Target, a polymerase beta nucleotidyltransferase domain-containing protein from Bacteroidales (possibly one domain of it): MPYGLTDIELQKLNEVFAANGRIEKVILYGSRAKGNFKPFSDVDITLVGPSLSREDYHLILQEIDDLLLPYRFDISLYHSLKNPDLIDHIDRRGIEIYRR
Binder, a nanobody, as it stood at the start: QVQLVESGGGSVQAGGSLRLSCAASGRTSSLFFMAWFRQAPGKERENVAVINLLRDRTYYAESVKGRFTISRDNAKNTVYLQMNSLKPEDTAVYYCAANNRFDGDLGEPSRYNYWGQGTQVTVSS

Co-folded model of the target and the binder:
Amino acid sequence: MPYGLTDIELQKLNEVFAANGRIEKVILYGSRAKGNFKPFSDVDITLVGPSLSREDYHLILQEIDDLLLPYRFDISLYHSLKNPDLIDHIDRRGIEIYRR
Amino acid sequence: QVQLVESGGGSVQAGGSLRLSCAASGRTSSLFFMAWFRQAPGKERENVAVINLLRDRTYYAESVKGRFTISRDNAKNTVYLQMNSLKPEDTAVYYCAANNRFDGDLGEPSRYNYWGQGTQVTVSS
């Protein structure tokens, strides 16, 4: 179970990502990327795509919510992140879980 | 395919400056990070600086902070390393590197799948 997600759950997520051509990559970070997560730790992901809009973001959040997966997702746009320590962590240790 | 060509290496006295250039060609629009590495005789190749091409965010080895600056042109095809206040310890072959994936540790050579041939920098006391 990669990152504590089943293959079916990852496939469902990847189908959401693939449906939006402006998503270039999706990067997992946080405890699931480090491998020190608890069973219901948040799924921390950031969406890479310089053309992604606020409207794209809200639609993607809605589509992921509609999957009814048993996790809390913390989803951000990579280009909009402001916290330098978070950006450093993602750049240094992030794991690419989807590539267009 | 991406090709990287370094230029700007040479000899300089301590306290001097040099500017290295790395011209990228080929399928450069997919590149995510570009970096400078260096290798002194008898030492392992080490990261000097990294630039994130999407955010223009930069990262530096502690030994060069405040002295070296990584930057790029507006077209994102050429990356520079401005080296100021050079010390004899900066003597090394400098390599340009690039990747198109988020794999491995940012400062590890194995994260980078494209490499230049290297350019010699020699700093005399």

Proteins of the target's family transfer nucleotides. Residues in both chains are numbered sequentially along the sequences shown, not by an antibody scheme. The binding effects described here, like the structures, were computed, and none was measured.

The site on the target combined a helical face with a strand edge. The helices supplied Tyr78, His79, Pro84, Ile87, Asp88, Ile90, Asp91, Arg92 and Arg93. The strands supplied Lys25, Ile27, Val48, Ile95, Glu96 and Arg99, and Gly94 sat in a loop. It was thus a mixed surface, with greasy patches among charges of both signs.

In the starting model, the binder's CDR2 lay along the helices: Asn52, Arg55, Arg57 and Tyr59 all made contacts there. CDR1 offered Phe32 to the target's Lys25 and Val48, and Phe33 to Asp91. CDR3 placed Phe102 against Ile27, with Arg101 close to the like-charged Arg99.

## Variant 1: position 55

When we introduced p.Arg55Lys, what the model showed was tighter binding than in the starting design. This CDR2 side chain hydrogen-bonded to the backbone of the target's Tyr78, His79 and Leu81, and packed against Tyr78, His79 and Ile87. Lysine kept every one of those contacts, so they do not explain the gain. Lys55 was carried forward in the current lead.

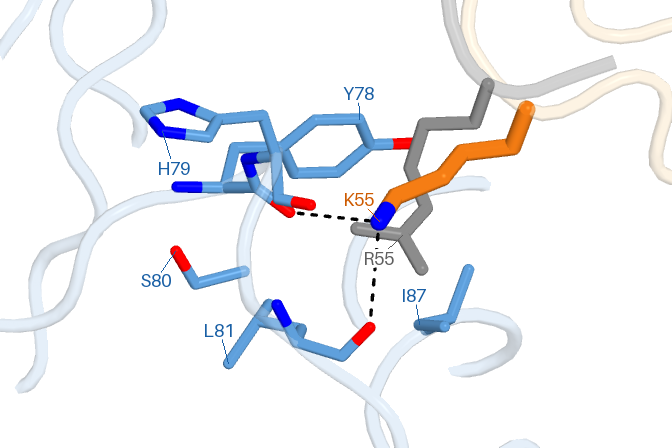
Close-up of p.Arg55Lys, with the old side chain gray, the new one orange, and target residues including Tyr78, His79 and Leu81 blue. Throughout, dashed lines are the polar contacts of just the one model drawn; the text counts only contacts that most of the models share.

## Variant 2: positions 52 and 54

Annotation for the binder: p.Asn52Asp and p.Leu54Val together made it bind the target much worse, by prediction. In the current lead, Asn52 hydrogen-bonded to the target's Tyr78 and Asp91, while Leu54 packed on Tyr78. The variant gave no reliable pose. An aspartate near Asp91 would bring two negative charges together, a possible reason, though the two changes were not separated. Neither was kept.

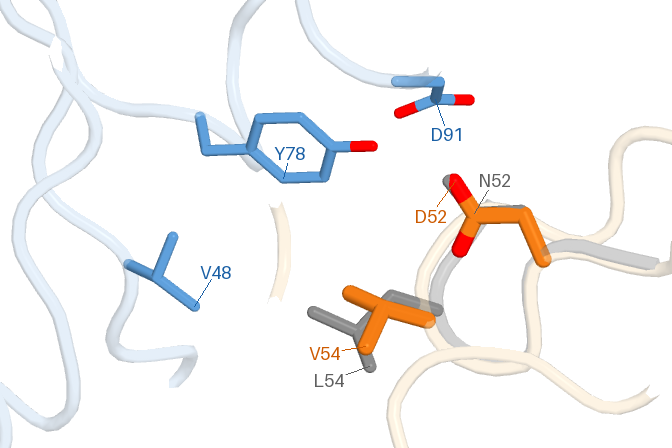
Close-up of p.Asn52Asp and p.Leu54Val, laid onto the earlier design's pose, with the target's Val48, Tyr78 and Asp91.

## Variant 3: position 57

Note re p.Arg57Phe: it weakened predicted affinity for the target relative to the current lead. Arg57, in CDR2, packed on the target's Pro84 and Ile87, and phenylalanine did the same. What it could not offer was a positive charge for nearby Asp88, which Arg57 had paired with in the starting model. That probably accounts for the loss. Arg57 stayed.

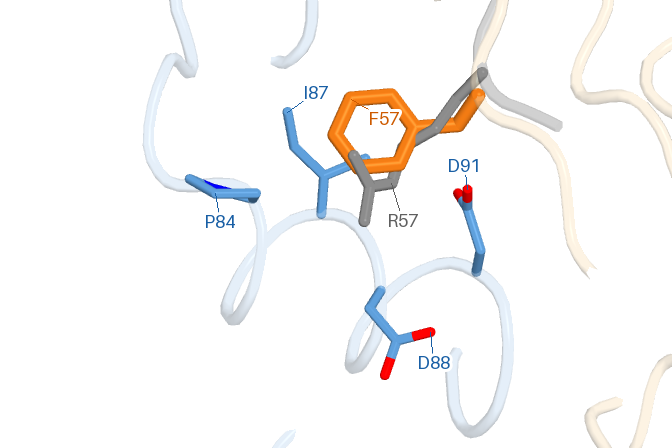
Close-up of p.Arg57Phe, with the target's Pro84, Ile87, Asp88 and Asp91.

## Variant 4: position 107

Predicted binding of the target by this binder after p.Gly107Asp remained comparable to that of the current lead. Gly107, in CDR3, had no steady contact with the target, and neither did the aspartate. A residue away from the interface would be expected to matter little. The change was not carried forward.

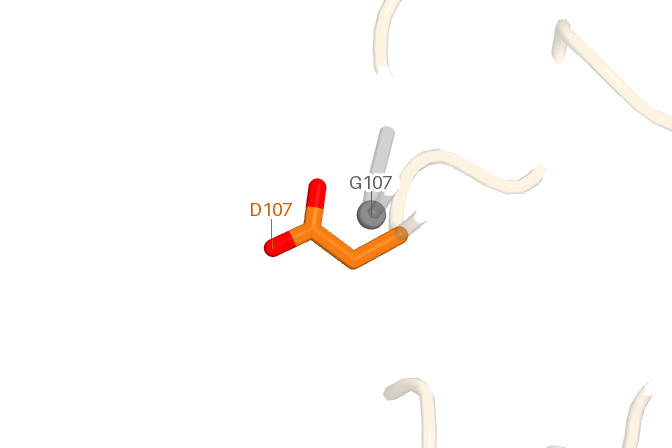
Close-up of p.Gly107Asp, where no target residue is close enough to be drawn.

## Variant 5: position 33

Consider p.Phe33Arg. Relative to the current lead, the predicted affinity of this binder for the target was sharply lowered. Phe33, in CDR1, packed on the target's Asp91. With arginine there, the model no longer settled on a dependable pose. The likely cost was the nonpolar aromatic surface, which a charged side chain does not replace. Phe33 was retained.

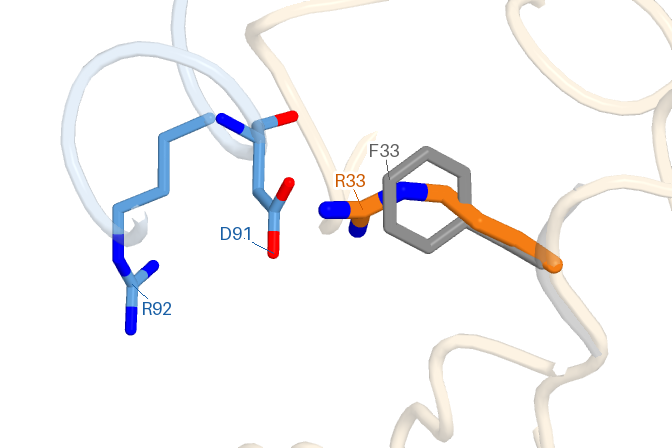
Close-up of p.Phe33Arg, laid onto the earlier design's pose, with the target's Asp91 and Arg92.

## Variant 6: positions 55 and 102

For the variant with p.Lys55Glu and p.Phe102Ala, the expected strength of binding shrank greatly against the current lead. Lys55 had its hydrogen bonds to the target's backbone at Tyr78, His79 and Leu81. Phe102, in CDR3, packed on Ile27, Ile90, Gly94 and Glu96, and its own backbone bonded to Glu96. No trustworthy pose emerged. Alanine removes most of the aromatic bulk, a plausible factor, but the glutamate's share is unknown. Both changes were dropped.

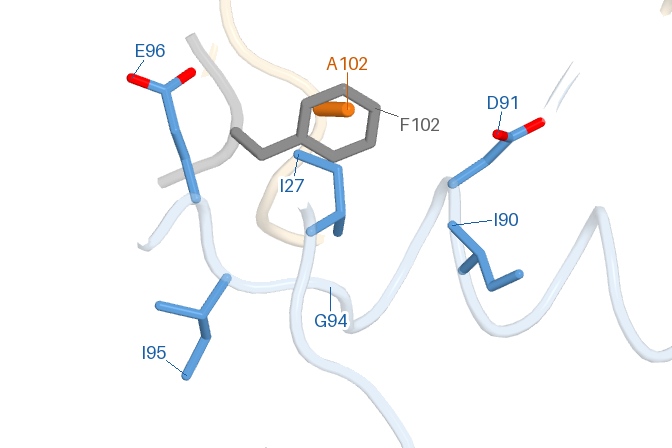
Close-up of p.Phe102Ala, with target residues including Ile27, Ile90, Gly94 and Glu96.

## Variant 7: positions 54 and 106

When we introduced p.Leu54Met and p.Leu106Ile, what the model showed was tighter binding than in the current lead. Met54 packed on the target's Tyr78 as Leu54 had. In CDR3, Leu106 had packed on Arg92; Ile106 packed on both Asp91 and Arg92, and its backbone bonded with that of Arg92. Lys55 lost its packing on His79. The added contacts at 106 may have helped, but the changes were tested only as a pair. Both were carried forward.

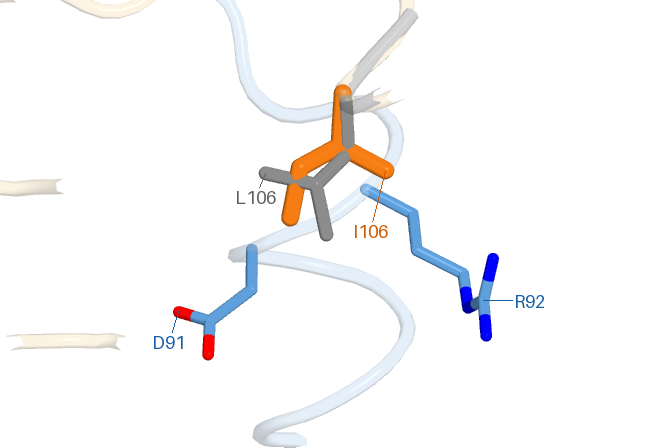
Close-up of p.Leu106Ile, with the target's Asp91 and Arg92.

## Variant 8: positions 32 and 102

Annotation for the binder: p.Phe32Asp and p.Phe102Trp together made it bind the target much worse, by prediction. In the current lead, Phe32 packed on the target's Lys25, Val48 and Tyr78, and Phe102 on Lys25, Ile27, Ile90, Gly94 and Glu96. The model placed the variant with no confidence, so its contacts cannot say which change did the harm. Both phenylalanines stayed.

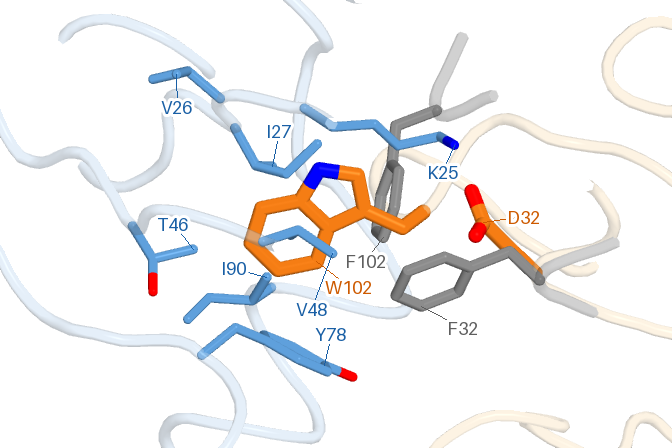
Close-up of p.Phe32Asp and p.Phe102Trp, laid onto the earlier design's pose, with target residues including Lys25, Ile27, Val48 and Tyr78.

## Variant 9: positions 57 and 103

Note re p.Arg57Phe with p.Asp103Asn: the pair weakened predicted affinity for the target relative to the current lead. Phe57 again packed on the target's Pro84 and Ile87, but the salt bridge from Arg57 to Asp88 was gone, as was a hydrogen bond from the binder's Tyr59 to Asp88. Asp103 had only grazed Gly94, and Asn103 made no steady contact. Loss of the positive charge at 57 is the likelier cause, though the pair does not prove it. Neither change was kept.

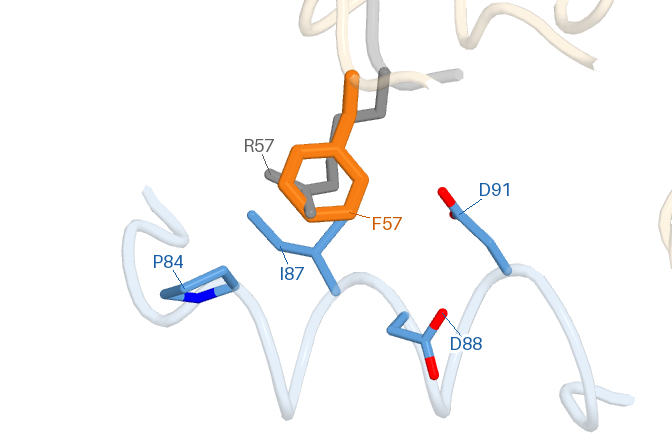
Close-up of p.Arg57Phe, with the target's Pro84, Ile87, Asp88 and Asp91.

## Variant 10: positions 55 and 101

Predicted binding of the target by this binder after p.Lys55Val and p.Arg101Tyr deteriorated against the current lead. Val55 lost the hydrogen bonds to the target's backbone and kept only faint contact with Tyr78 and Ile87. Tyr101 replaced an arginine that sat near like-charged Arg99, yet it touched Lys25, Glu96 and Arg99 only lightly. Valine's smaller size may have cost packing at 55, but the two effects were not separated. Both changes were discarded.

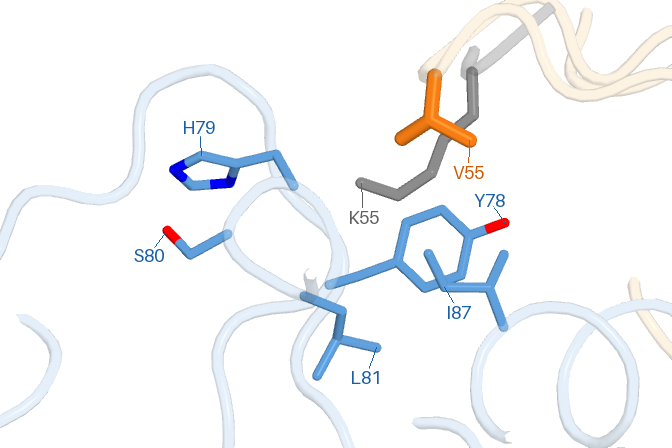
Close-up of p.Lys55Val, with target residues including Tyr78, His79, Leu81 and Ile87.

## Variant 11: positions 55 and 111

Consider p.Lys55Thr with p.Arg111Ile. Relative to the current lead, the predicted affinity of this binder for the target was sharply lowered. Lys55 had bonded to the target's backbone and packed on Tyr78 and Ile87, while Arg111, in CDR3, bonded to the backbone of Asp91. The modelled pose became unreliable. Isoleucine has no polar group to replace arginine's hydrogen bond, which may have contributed alongside the shorter residue at 55. Lys55 and Arg111 stayed.

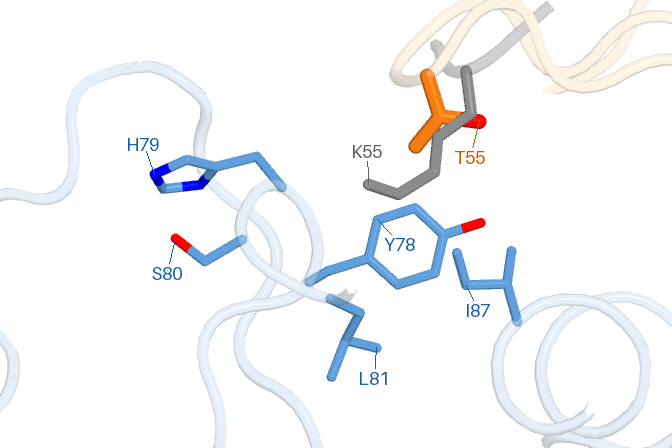
Close-up of p.Lys55Thr, with target residues including Tyr78, His79, Leu81 and Ile87.

## Variant 12: positions 32 and 55

For the variant with p.Phe32Asp and p.Lys55Leu, the expected strength of binding grew beyond that of the current lead. Asp32 formed a salt bridge with the target's Lys25, despite lying near like-charged Glu96. Leu55 gave up the backbone hydrogen bonds but still packed on Tyr78. The binder's Asn100 lost a backbone hydrogen bond to Lys25. The new charge pairing may have outweighed the losses, though the changes came together. Both were carried forward.

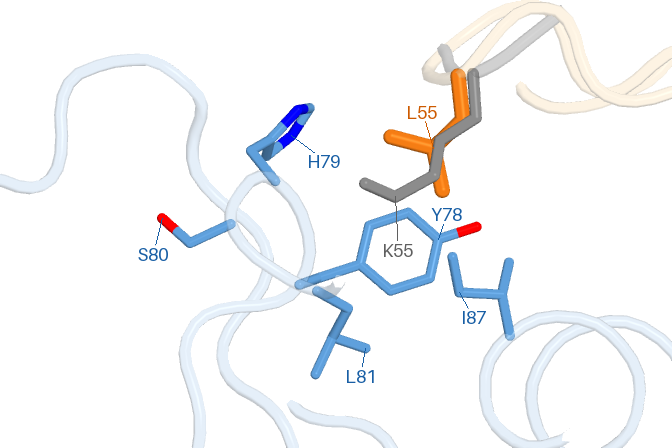
Close-up of p.Lys55Leu, with target residues including Tyr78, His79, Leu81 and Ile87.

## Variant 13: positions 52 and 57

When we introduced p.Asn52Thr and p.Arg57Lys, what the model showed was much looser binding than in the current lead. Thr52 only brushed the target's Tyr78 and Asp91, where Asn52 had hydrogen-bonded to both. Lys57 packed on Pro84, Ile87 and Asp88 but lost arginine's salt bridge to Asp88 and its hydrogen bond to the backbone of Pro84. Those lost polar contacts probably mattered more than small gains elsewhere; their separate shares are unknown. Neither change was kept.

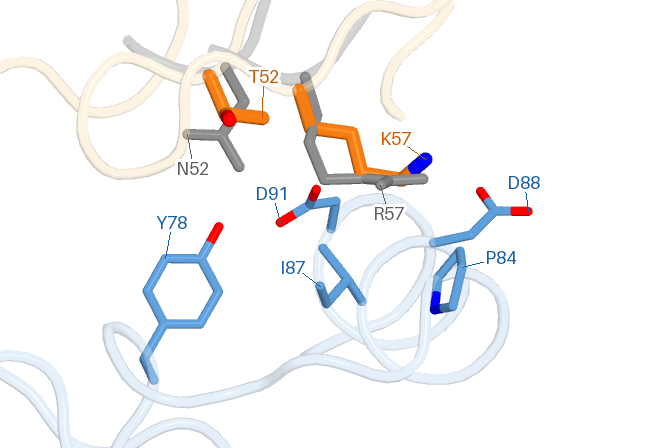
Close-up of p.Asn52Thr and p.Arg57Lys, with target residues including Tyr78, Pro84, Asp88 and Asp91.

## Variant 14: position 32

Annotation for the binder: p.Asp32Ser made it bind the target worse than the current lead, by prediction. Asp32 had a salt bridge with the target's Lys25; Ser32 made only slight contact with it. Serine carries no charge, which probably explains the loss, even though it also relieved the crowding with Glu96. Some CDR3 contacts with Ile90, Asp91 and Arg92 disappeared too. Asp32 stayed.

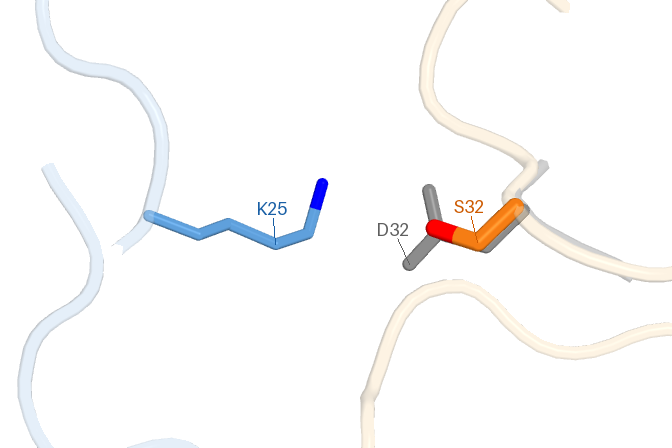
Close-up of p.Asp32Ser, with the target's Lys25.

## Variant 15: position 59

Note re p.Tyr59Lys: it greatly weakened predicted affinity for the target relative to the current lead. Tyr59, in CDR2, both packed on and hydrogen-bonded to the target's Asp88 and Asp91. Lysine left the model without a convincing pose. Its positive charge might seem suited to two aspartates, but it lacks tyrosine's aromatic ring, a likely part of the cost. Tyr59 was retained.

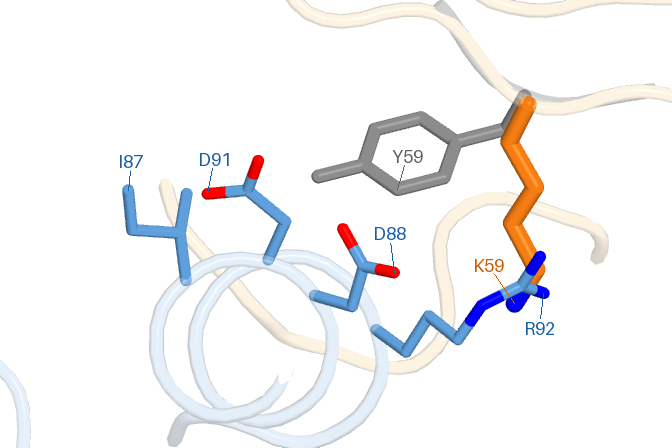
Close-up of p.Tyr59Lys, laid onto the earlier design's pose, with the target's Ile87, Asp88, Asp91 and Arg92.

## Variant 16: positions 101 and 102

Predicted binding of the target by this binder after p.Arg101His and p.Phe102Trp improved on the current lead. His101 hydrogen-bonded to the target's Glu96, where Arg101 had sat near like-charged Arg99. Trp102 packed on Ile27, Tyr78, Ile90, Asp91, Gly94 and Glu96, a broader set than Phe102 had reached, though the backbone bonds to Glu96 were lost. Tryptophan's larger aromatic surface may have helped, but the pair shares the credit. Both changes were carried forward.

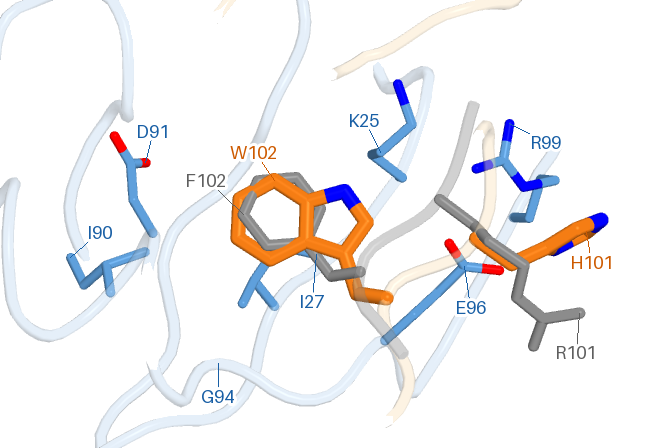
Close-up of p.Arg101His and p.Phe102Trp, with target residues including Ile27, Ile90, Glu96 and Arg99.

## Variant 17: position 33

Consider p.Phe33Ser. Relative to the current lead, the predicted affinity of this binder for the target was lowered. Ser33 made no steady contact with the target, whereas Phe33 had packed on Asp91. The binder's Trp102 also lost its packing on Tyr78. Serine is small and polar, so the missing aromatic surface is the probable reason. Phe33 stayed.

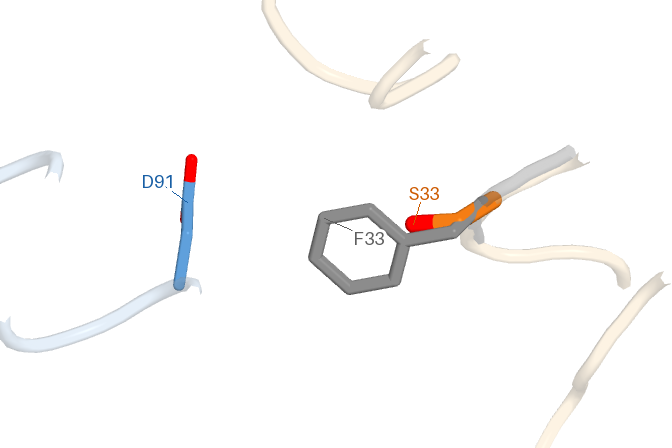
Close-up of p.Phe33Ser, with the target's Asp91.

## Variant 18: positions 59 and 102

For the variant with p.Tyr59Asn and p.Trp102Phe, the expected strength of binding shrank against the current lead. Asn59 barely reached the target's Asp88 and Arg92, losing tyrosine's packing and hydrogen bonds. Phe102 regained a backbone hydrogen bond to Glu96 but gave up packing on Asp91 and Gly94. Less aromatic surface at both positions may explain the result, without showing which counted more. Neither change was kept.

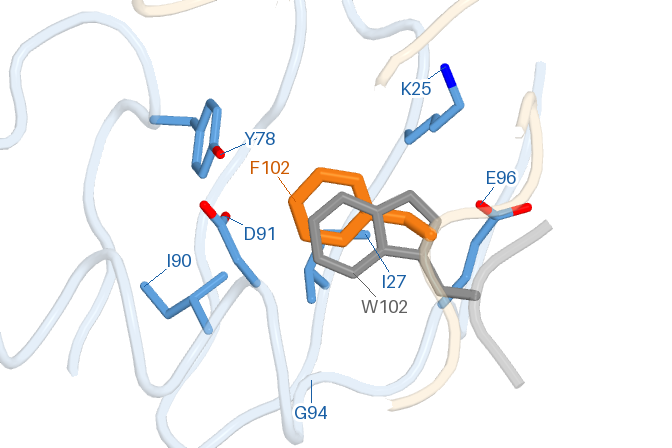
Close-up of p.Trp102Phe, with target residues including Ile27, Tyr78, Asp91 and Gly94.

## The final design

The best design was the lead set by variant 16, predicted to bind far better than the starting one. It carried Asp32, Met54, Leu55, His101, Trp102 and Ile106: QVQLVESGGGSVQAGGSLRLSCAASGRTSSLDFMAWFRQAPGKERENVAVINLMLDRTYYAESVKGRFTISRDNAKNTVYLQMNSLKPEDTAVYYCAANNHWDGDIGEPSRYNYWGQGTQVTVSS

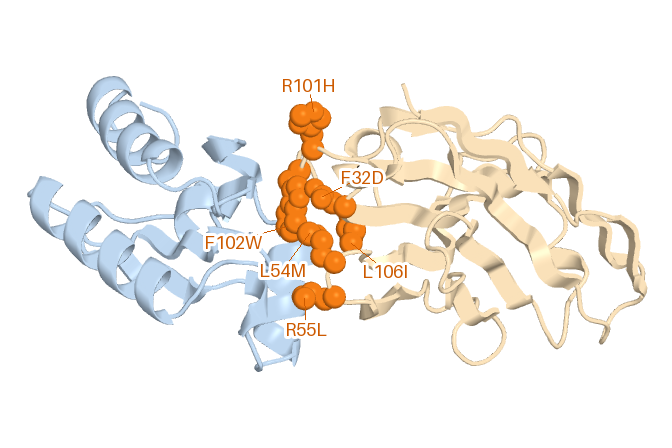
The whole final complex, with the target pale blue, the binder pale orange, and side chains that differ from the start as orange spheres.

## What this target wants from a binder

The predictions favor a CDR2 that grips the helices. Asn52 should stay, since both replacements came in variants that fell far behind, though each had a companion change. Arg57 is best kept: phenylalanine alone lost ground despite equal packing, and lysine fared badly alongside a change at 52. Tyr59 wants its aromatic ring and hydrogen bonds. Position 55 accepted lysine, and leucine in a winning pair; valine, threonine and glutamate all appeared in losing pairs. Methionine at 54 looks acceptable.

In CDR1, Phe33 should remain aromatic, as both polar replacements lost. At 32, aspartate facing the target's Lys25 was favored over serine, but its advantage over phenylalanine was never isolated, and it failed in an earlier pairing.

In CDR3, a large aromatic residue at 102 is favored. Tryptophan's edge over phenylalanine remains uncertain, because it lost in one pairing and won in another. Histidine at 101, near Glu96, and isoleucine at 106 each arrived in winning pairs, so their individual worth is open. Arg111 is prudent to keep. Position 107 appears indifferent.

What to avoid is trimming the aromatic contacts, removing the positive charge opposite Asp88, or adding a negative charge beside Asp91.